# Designing a minibinder for a Leptospiraceae STAS domain protein

Our target is a STAS domain-containing protein from a Leptospiraceae bacterium: MGEDFKLSIEYEKDGTIPVIYLEGEITSEADEDISSAYSSIPSELKKKVVIEFSKTMYINSAGIATLIGLITKASEAQGKIEFSGLNSHFKKVMDIVGLADFVVIHDSLEQALEN

We start from this minibinder: SEDYKEIIKRAIEAMAATIKIVIEALEKDEGFKEEVRELRKILDELIKIAENPDLEEFRRIMERYDEVLERILRVLEEEEEEEEEEEERRRRHQ

Predicted starting complex, target first:
């Protein structure tokens, strides 16, 4: 049985880098929460937004489609999405579905924040 | 807009390739005959929308795939549990 989906947003690096933390299961049910969190970010901070997966337990195929929706929304806002905290399994999934060509994937949040 | 459709198209193609692999893994198993049939329909739909990608249609198709995949995984988990129980029972008969 999977964990319930939870989302939080923190402004790291002295308030300059928004980080959206995704916990639990990422399915199509997460779409509204993810879209709302992204829209809440001041536009001047959208040039780098990190999605943090360290507490993500599961991503299904509809969840992949939901993440693509976020990436396209960011592209329309001339922003940039980066990923951190993916385990090796999810990192391979991102490679297979082609998302690795559209987002920077960091090995850790620390690396994402150093840029 | 055009960048957005390219992202979706590549994801559709990658998922289609993944589903082909799942079908090949299961098509010889009569216990998954219905699931294989459902997967082939899903694959056909993905191939169709790749010509004019649409995010919401892609998402809906993936929801159906996820439902079929969950049924497959549940059956496989139950089969593993039954095998473990039979092995444990045989050990107690020694």
């Amino acid at each position: 049985m999977g964990e319930d989906f939870k989302l939080s947003i923190e402004y790291e690096k002295d308030g300059t880098i928004p980080v959206i933390y995704l916990e639990g299961e990422i399915t199509s049910e997460a779409d509204e929460d993810i879209s709302s969190a992204y829209s809440s970010i001041p536009s001047e901070l959208k040039k780098k937004v990190v999605i943090e997966f360290s507490k993500t337990m599961y991503i299904n195929s509809a969840g992949i489609a939901t993440l693509i929706g976020l990436i396209t929304k960011a592209s329309e806002a001339q922003g940039k999405i980066e990923f951190s905290g993916l385990n090796s399994h999810f990192k391979k999934v991102m490679d297979i579905v082609g998302l690795a060509d559209f987002v920077v994937i960091h090995d850790s949040l620390e690396q994402a924040l150093e840029n | 807009s055009e960048d957005y459709k390219e992202i979706i198209k590549r994801a559709i193609e990658a998922m289609a390739a993944t589903i082909k692999i799942v079908i090949e893994a299961l098509e010889k198993d009569e216990g998954f005959k219905e699931e294989v049939r459902e997967l082939r329909k899903i694959l056909d739909e993905l191939i169709k929308i790749a010509e004019n990608p649409d995010l919401e249609e892609f998402r809906r198709i993936m929801e159906r795939y996820d439902e079929v995949l969950e049924r497959i995984l549940r059956v496989l988990e139950e089969e593993e549990e039954e095998e473990e129980e039979e092995e444990e029972r045989r050990r107690r008969h020694q």

Nothing here is measured in a lab: every structure and every outcome is a computer prediction.

## The faces of binder helices 1 and 3

Step 1 makes the changes Y4R, A14I, L55A and R59K, and computed binding falls far below that of the starting design, our current lead. In the lead, binder Tyr4 rests on target Thr72, Ala14 on target Val97, and Arg59 forms a salt bridge with target Asp31. The variant has no reliable pose, so we cannot tell which change matters.

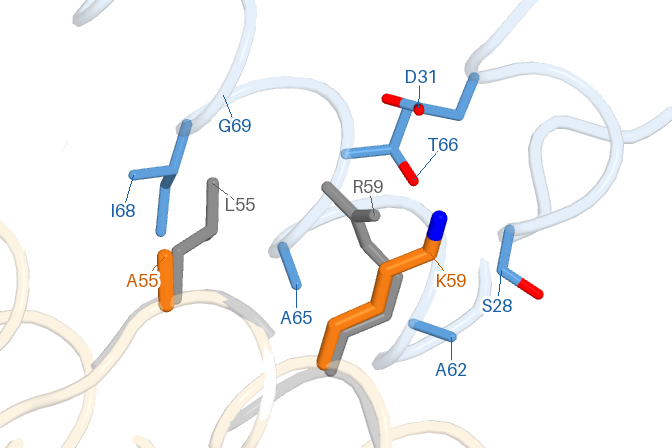
R59K and L55A, laid onto the earlier pose near target Asp31, Ala65 and Gly69, with old side chains gray, new ones orange and target residues blue. Dashes in these pictures mark polar contacts in a single prediction; the text goes by what most predictions agree on, which may be fewer bonds.

Step 2 tries R10Y, A14V, R59W and D66L. Predicted affinity is much lower, and the model cannot place the binder with confidence. These side chains cannot reproduce the lead's salt bridges to target Asp101 and Asp31, or the hydrogen bonds from binder Asp66 to target Asn60, Ser61 and Ala62. That is a plausible cause.

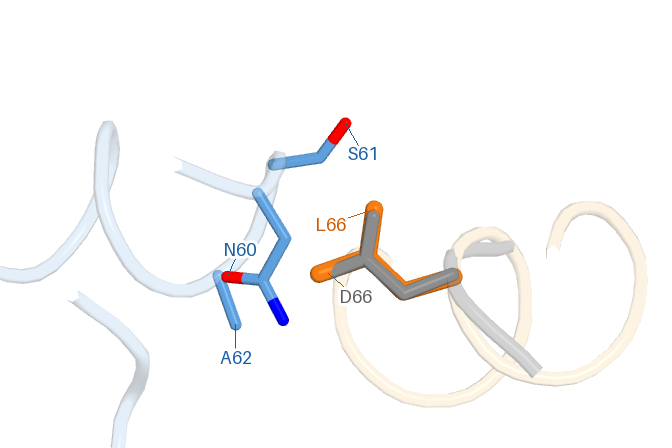
D66L, laid onto the earlier pose beside target Asn60, Ser61 and Ala62.

With M62N, E63I and D66Q, step 3 is predicted to bind far more weakly. In the lead, binder Met62 lies against target Ser61 and Glu63 hydrogen-bonds to target Ser28. Isoleucine's side chain cannot make that bond, and glutamine removes the charge at binder position 66, but the pose is too uncertain to assign blame.

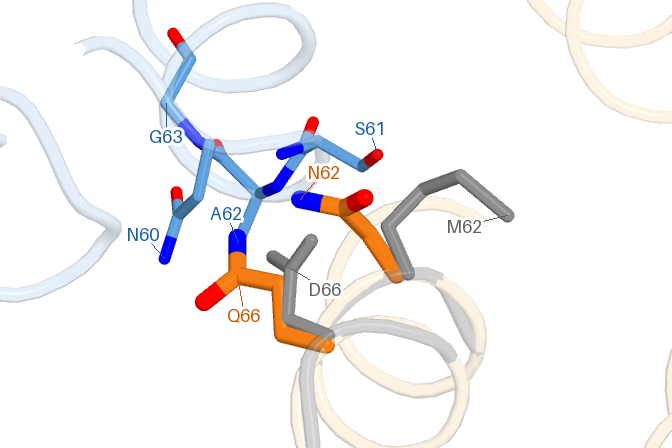
D66Q and M62N, laid onto the earlier pose near target Asn60, Ser61 and Ala62.

## Helix 1 and target Val97 and Thr72

Step 4 brings M15F and A25E, and computed binding goes up. Binder Met15 only grazes target Ser61 and Val97, whereas Phe15 settles against both and reaches Ile64. A broad, rigid ring probably covers this largely hydrophobic patch better. Binder Glu25 has no lasting contact, though its effect is not tested separately. Both changes enter the current lead.

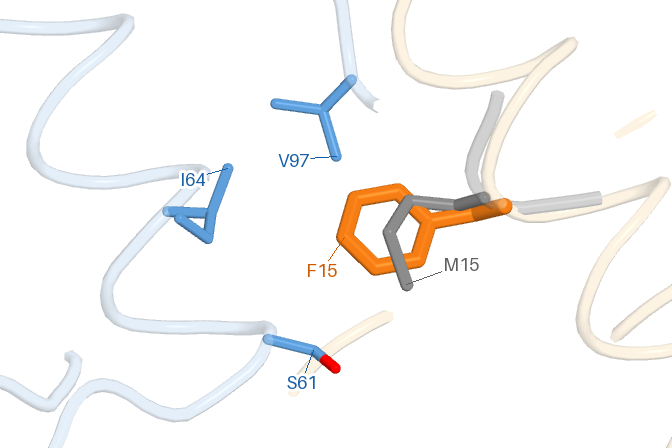
M15F with target Ser61, Ile64 and Val97.

In step 5, D3K and Y4H leave predicted affinity about the same. Binder His4 stays against target Thr72 and adds hydrogen bonds to its backbone and to target Glu76, while Lys3 loses the aspartate's faint contact with target Ser75. The new bonds may merely replace bonds to water. We keep the lead.

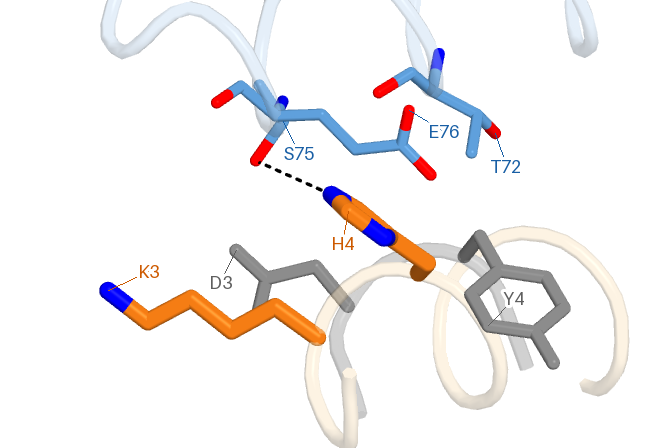
Y4H and D3K with target Thr72, Ser75 and Glu76.

## Around target Asn60 and Thr72

Step 6 is D66E alone, and predicted binding is much weaker. Binder Asp66 hydrogen-bonds to target Asn60 and Ser61, and to the backbone of Ser61 and Ala62. Glutamate keeps the bonds to Ser61 but loses the others, and binder Arg59 comes away from target Ser28. The charge is unchanged, so we can infer that reach matters: one extra carbon seems to put the carboxylate out of register.

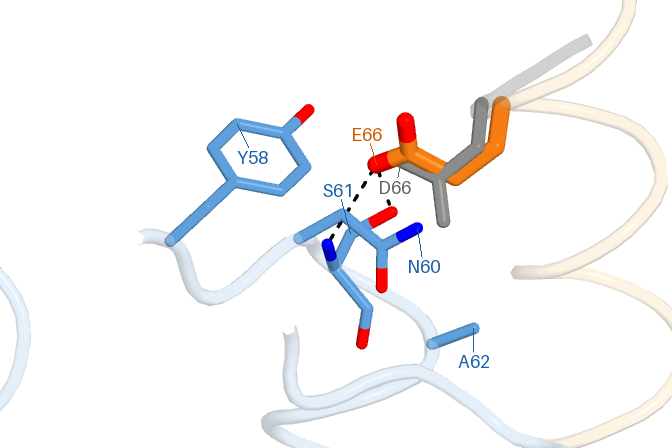
D66E with target Asn60, Ser61 and Ala62.

For step 7 the changes are I7L, R10V and D66N, and computed binding drops sharply. In the lead, binder Ile7 sits on target Ile68 and Phe102, and Arg10 pairs with target Asp101. Valine cannot form that salt bridge, and asparagine alters the hydrogen bonding available at binder position 66. With no dependable pose, both remain suspects.

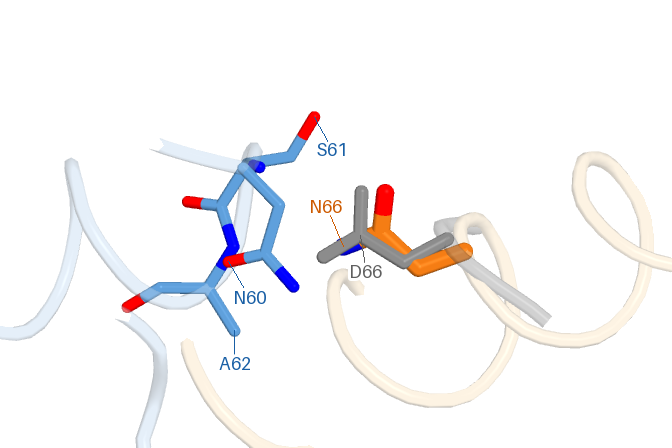
D66N, laid onto the earlier pose beside target Asn60, Ser61 and Ala62.

Step 8, Y4A on its own, is predicted to bind more tightly. Binder Ala4 still touches target Thr72, but now Ile7 and Ile8 pack there too, and Ala11 meets target Ile68. Removing the bulky ring probably lets helix 1 lie closer, so a smaller residue improves its neighbours' fit. Y4A joins the current lead.

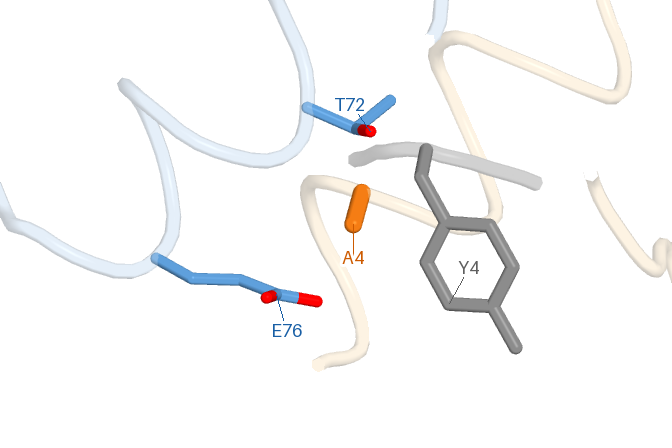
Y4A with target Thr72 and Glu76.

## Helix 3 and target Ser28, Asp31 and Ser61

Step 9 pairs E63D with D66K, and predicted affinity is far lower. The first shortens the binder side chain that bonds to target Ser28. The second puts a long, positive residue where a short, negative one meets target Asn60 and Ser61. That reversal looks the likelier cause, but no trustworthy pose emerges to confirm it.

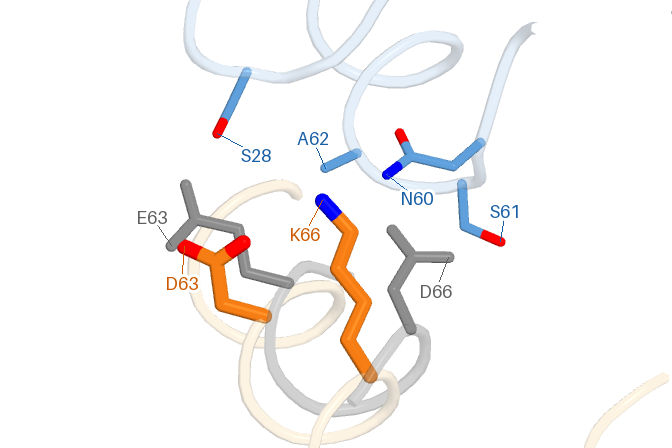
D66K and E63D, laid onto the earlier pose near target Ser28, Asn60 and Ser61.

With A14S and R59M in step 10, computed binding goes down. Binder Met59 lies against target Ser28, Asp31 and Ala65 just as arginine does, but without the salt bridge to Asp31. Binder Ser14 still touches target Val97, bringing a hydroxyl to a nonpolar neighbour. Either mismatch could contribute, and the lead stands.

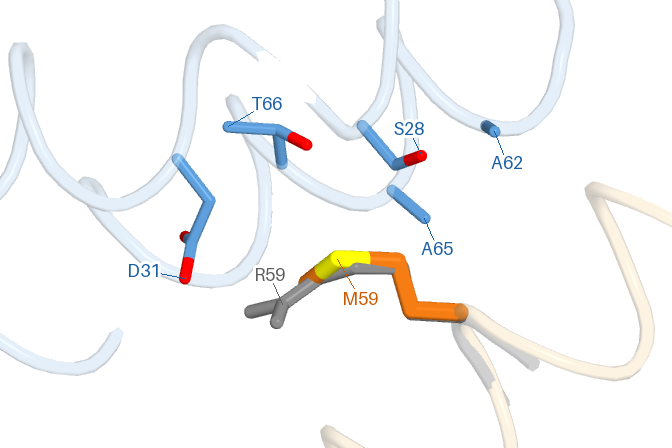
R59M with target Ser28, Asp31 and Ala65.

Step 11 combines R59K, Y65L, E70Y and E88G, and predicted binding is stronger. Binder Lys59 keeps the salt bridge to target Asp31 while giving up arginine's packing, which suggests that charge is the useful part. Binder Leu65 only brushes target Ser61, where tyrosine packs, and Met62 leaves target Ala62. Binder Tyr70 and Gly88 make no stable contact. The contacts do not explain the gain, and all four changes go into the current lead.

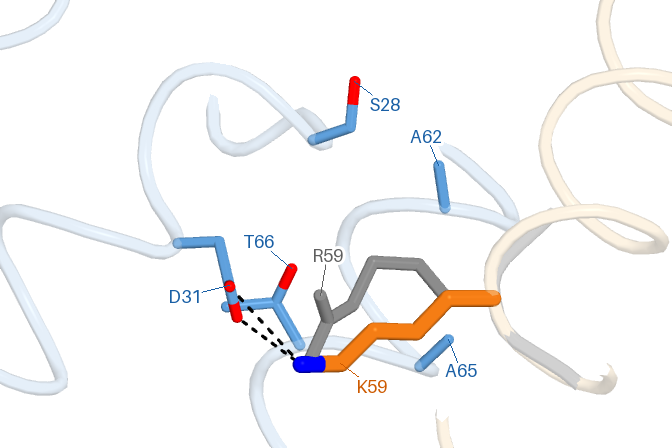
R59K with target Ser28, Asp31 and Ala65.

In step 12 we have D3F and D66N, and the binder is predicted to bind much more weakly. Binder Phe3 gains packing on target Ile71, Ser75 and Phe102, but Ile8 leaves target Thr72 and Ala11 leaves Ile68. Binder Asn66 still bonds to target Asn60, yet keeps only a backbone bond with Ser61 and none with Ala62. The thinner network may be responsible, or the ring may displace helix 1.

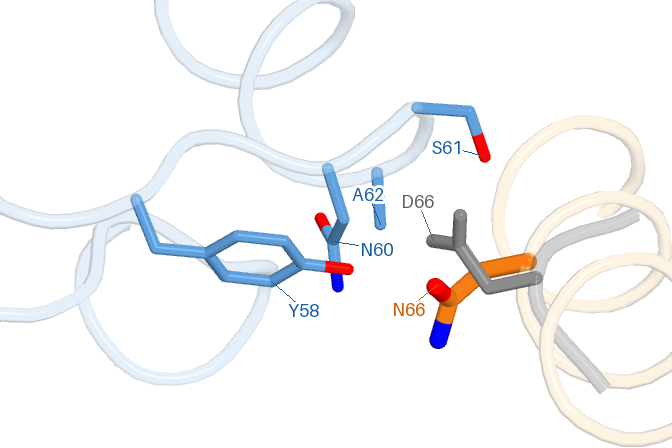
D66N with target Asn60, Ser61 and Ala62.

## The surface around target Ala65 and Ile68

Step 13 introduces R10A, L55A, M62F and L65H. Computed binding goes down steeply, and the pose shifts. Binder Ala10 loses the salt bridge to target Asp101, Ala55 no longer covers target Gly69, and Phe62 trades target Ala65 for Ile64. Binder His65, like leucine, scarcely meets target Ser61. Helix 1 gains contact with target Ile96 as binder Ala11 and Ala14 leave target Ile68 and Val97, so the fit seems broadly disturbed.

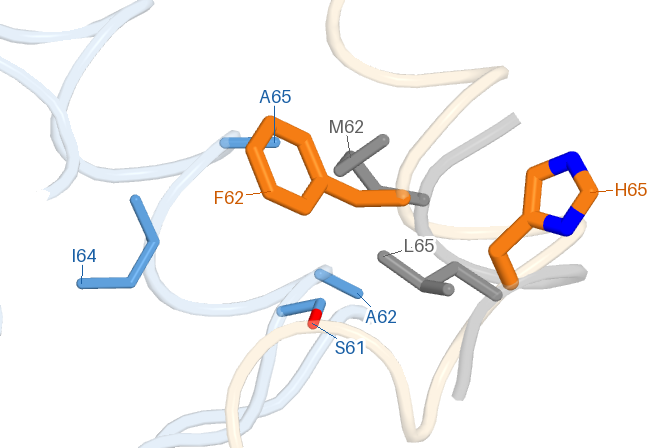
M62F and L65H with target Ser61, Ile64 and Ala65.

Predicted affinity for step 14, with F58L and K59L, is much lower. Binder Phe58 spans target Ala65 and Ile68, whereas leucine reaches only Ala65. Binder Leu59 packs against target Ser28 and Ala62 but cannot pair with Asp31, and Phe15 loses target Ser61. As in step 10, nonpolar packing seems a poor substitute for the salt bridge, though the missing ring may count too.

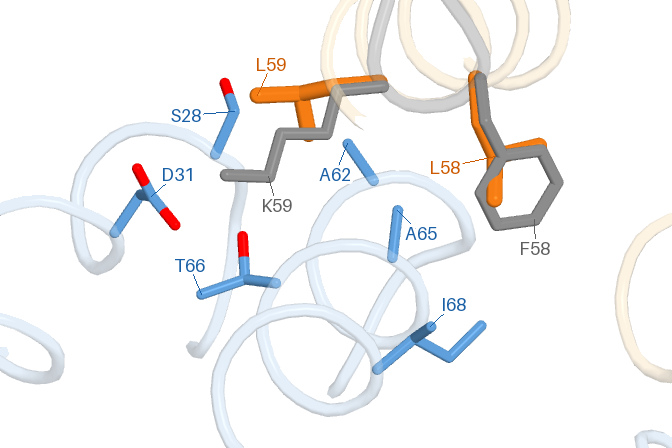
K59L and F58L with target Asp31, Ala65 and Ile68.

Step 15 makes S1R, A11M, F15T and L65R, and predicted binding is far weaker. In the lead, binder Ala11 fits against target Ile68, where methionine may be too large. Threonine at binder position 15 is probably too small to cover target Ile64 and Val97. The variant's pose is unresolved, so these remain inferences.

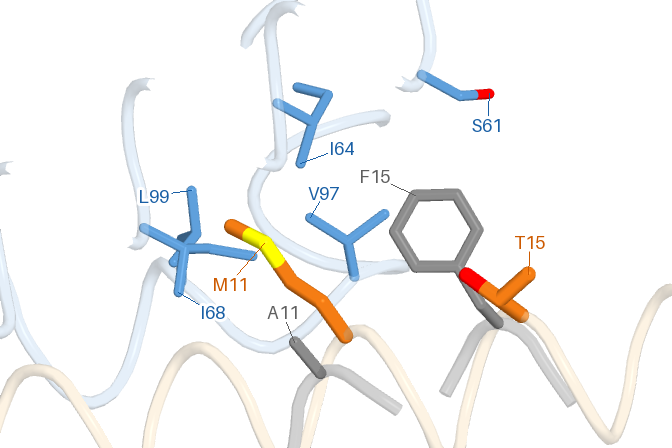
A11M and F15T, laid onto the earlier pose near target Ile64, Ile68 and Val97.

## Target Phe102 and the edges of the site

With D3L, E35L and E86P, step 16 is predicted to bind more tightly. Binder Asp3 hardly reaches target Ser75, but Leu3 packs against it and against Phe102, a natural partner for a hydrophobic side chain. Binder Leu35 and Pro86 have no persistent target contact. Leu3 is the likeliest source of the gain, though it is not isolated, and all three changes are carried forward.

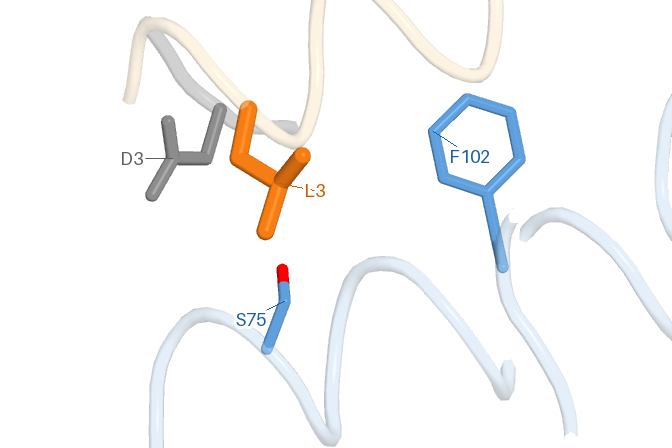
D3L with target Ser75 and Phe102.

Step 17 tries E2N, E63R and L76E, and computed binding is essentially unchanged. Binder Arg63 still lies against target Ser28 without glutamate's hydrogen bond, while binder positions 2 and 76 make no steady contact before or after. That bond therefore seems dispensable. The current lead stays.

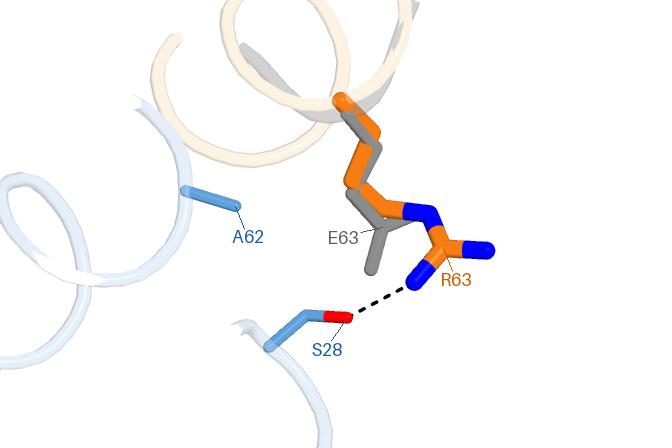
E63R with target Ser28 and Ala62.

In step 18, I8M, F58M and M62K give a much lower predicted affinity. In the lead, binder Ile8 rests on target Thr72, Phe58 on target Ala65 and Ile68, and Met62 on target Ser61 and Ala65. Losing the ring and adding a charge to this packed surface could both be costly, but there is no credible pose to inspect.

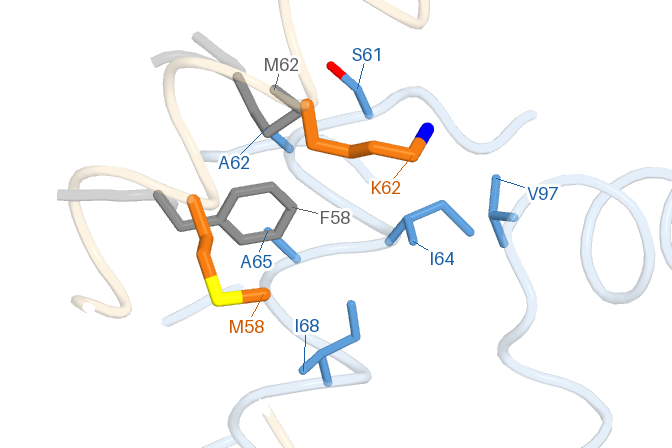
M62K and F58M, laid onto the earlier pose near target Ser61, Ala65 and Ile68.

Step 19 applies E6F, L55Q and E63T, and computed binding goes down. Binder Phe6 touches target Phe102 as glutamate does, Gln55 adds a hydrogen bond to the backbone of target Ala65, and Thr63 loses the bond to target Ser28. Despite some new packing elsewhere, binder Leu3, Ile8 and Arg10 come away from target Ser75, Thr72 and Phe102 respectively. That loosening of helix 1 may outweigh the additions.

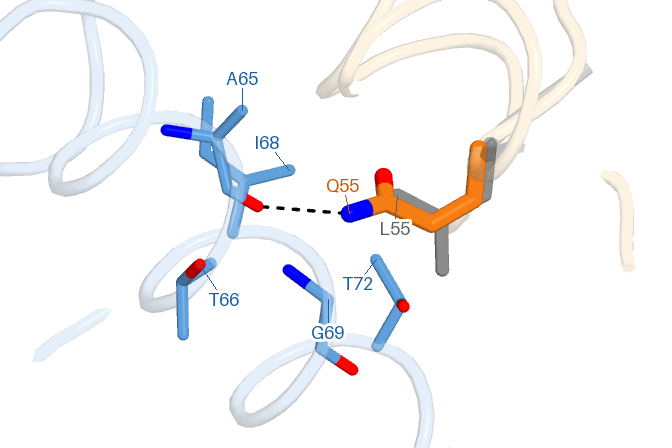
L55Q with target Ala65, Ile68 and Gly69.

## What the target wants

The best design is the lead from step 16, which carries the changes from steps 4, 8, 11 and 16. It has a confidently modelled interface and is predicted to bind far more tightly than the start.

Its sequence is: SELAKEIIKRAIEAFAATIKIVIEELEKDEGFKELVRELRKILDELIKIAENPDLEEFKRIMERLDEVLYRILRVLEEEEEEEEEPEGRRRRHQ

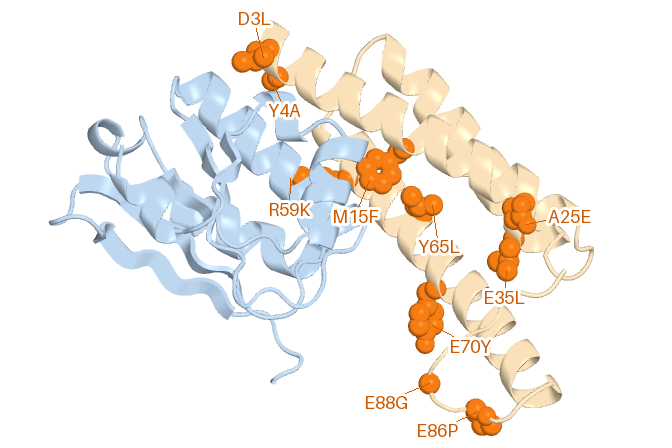
The final complex, with the target pale blue, the binder pale orange and side chains that differ from the start as orange spheres.

On binder helix 3, the predictions favor aspartate at position 66, bonded to target Asn60, Ser61 and Ala62. Every variant that replaces it fares far worse, although only glutamate is tested alone. They also favor a positive charge at binder position 59 for target Asp31, with Phe58, Met62 and Leu55 covering the target surface from Ser61 to Gly69. Binder position 63 appears more tolerant.

On helix 1, the predictions favor a small residue at position 4, letting Ile7 and Ile8 reach target Thr72. The best design also keeps alanines at binder positions 11 and 14, against target Ile68 and Val97. It places Phe15 over target Ile64 and Val97, Leu3 against target Phe102, and Arg10 opposite target Asp101. Most of these preferences come from grouped changes and are less certain.

The predictions argue against lengthening or neutralizing binder Asp66, trading salt bridges for nonpolar packing, and crowding helix 1 where it lies close to the target. They favor a close fit along both helices over simply adding hydrogen bonds.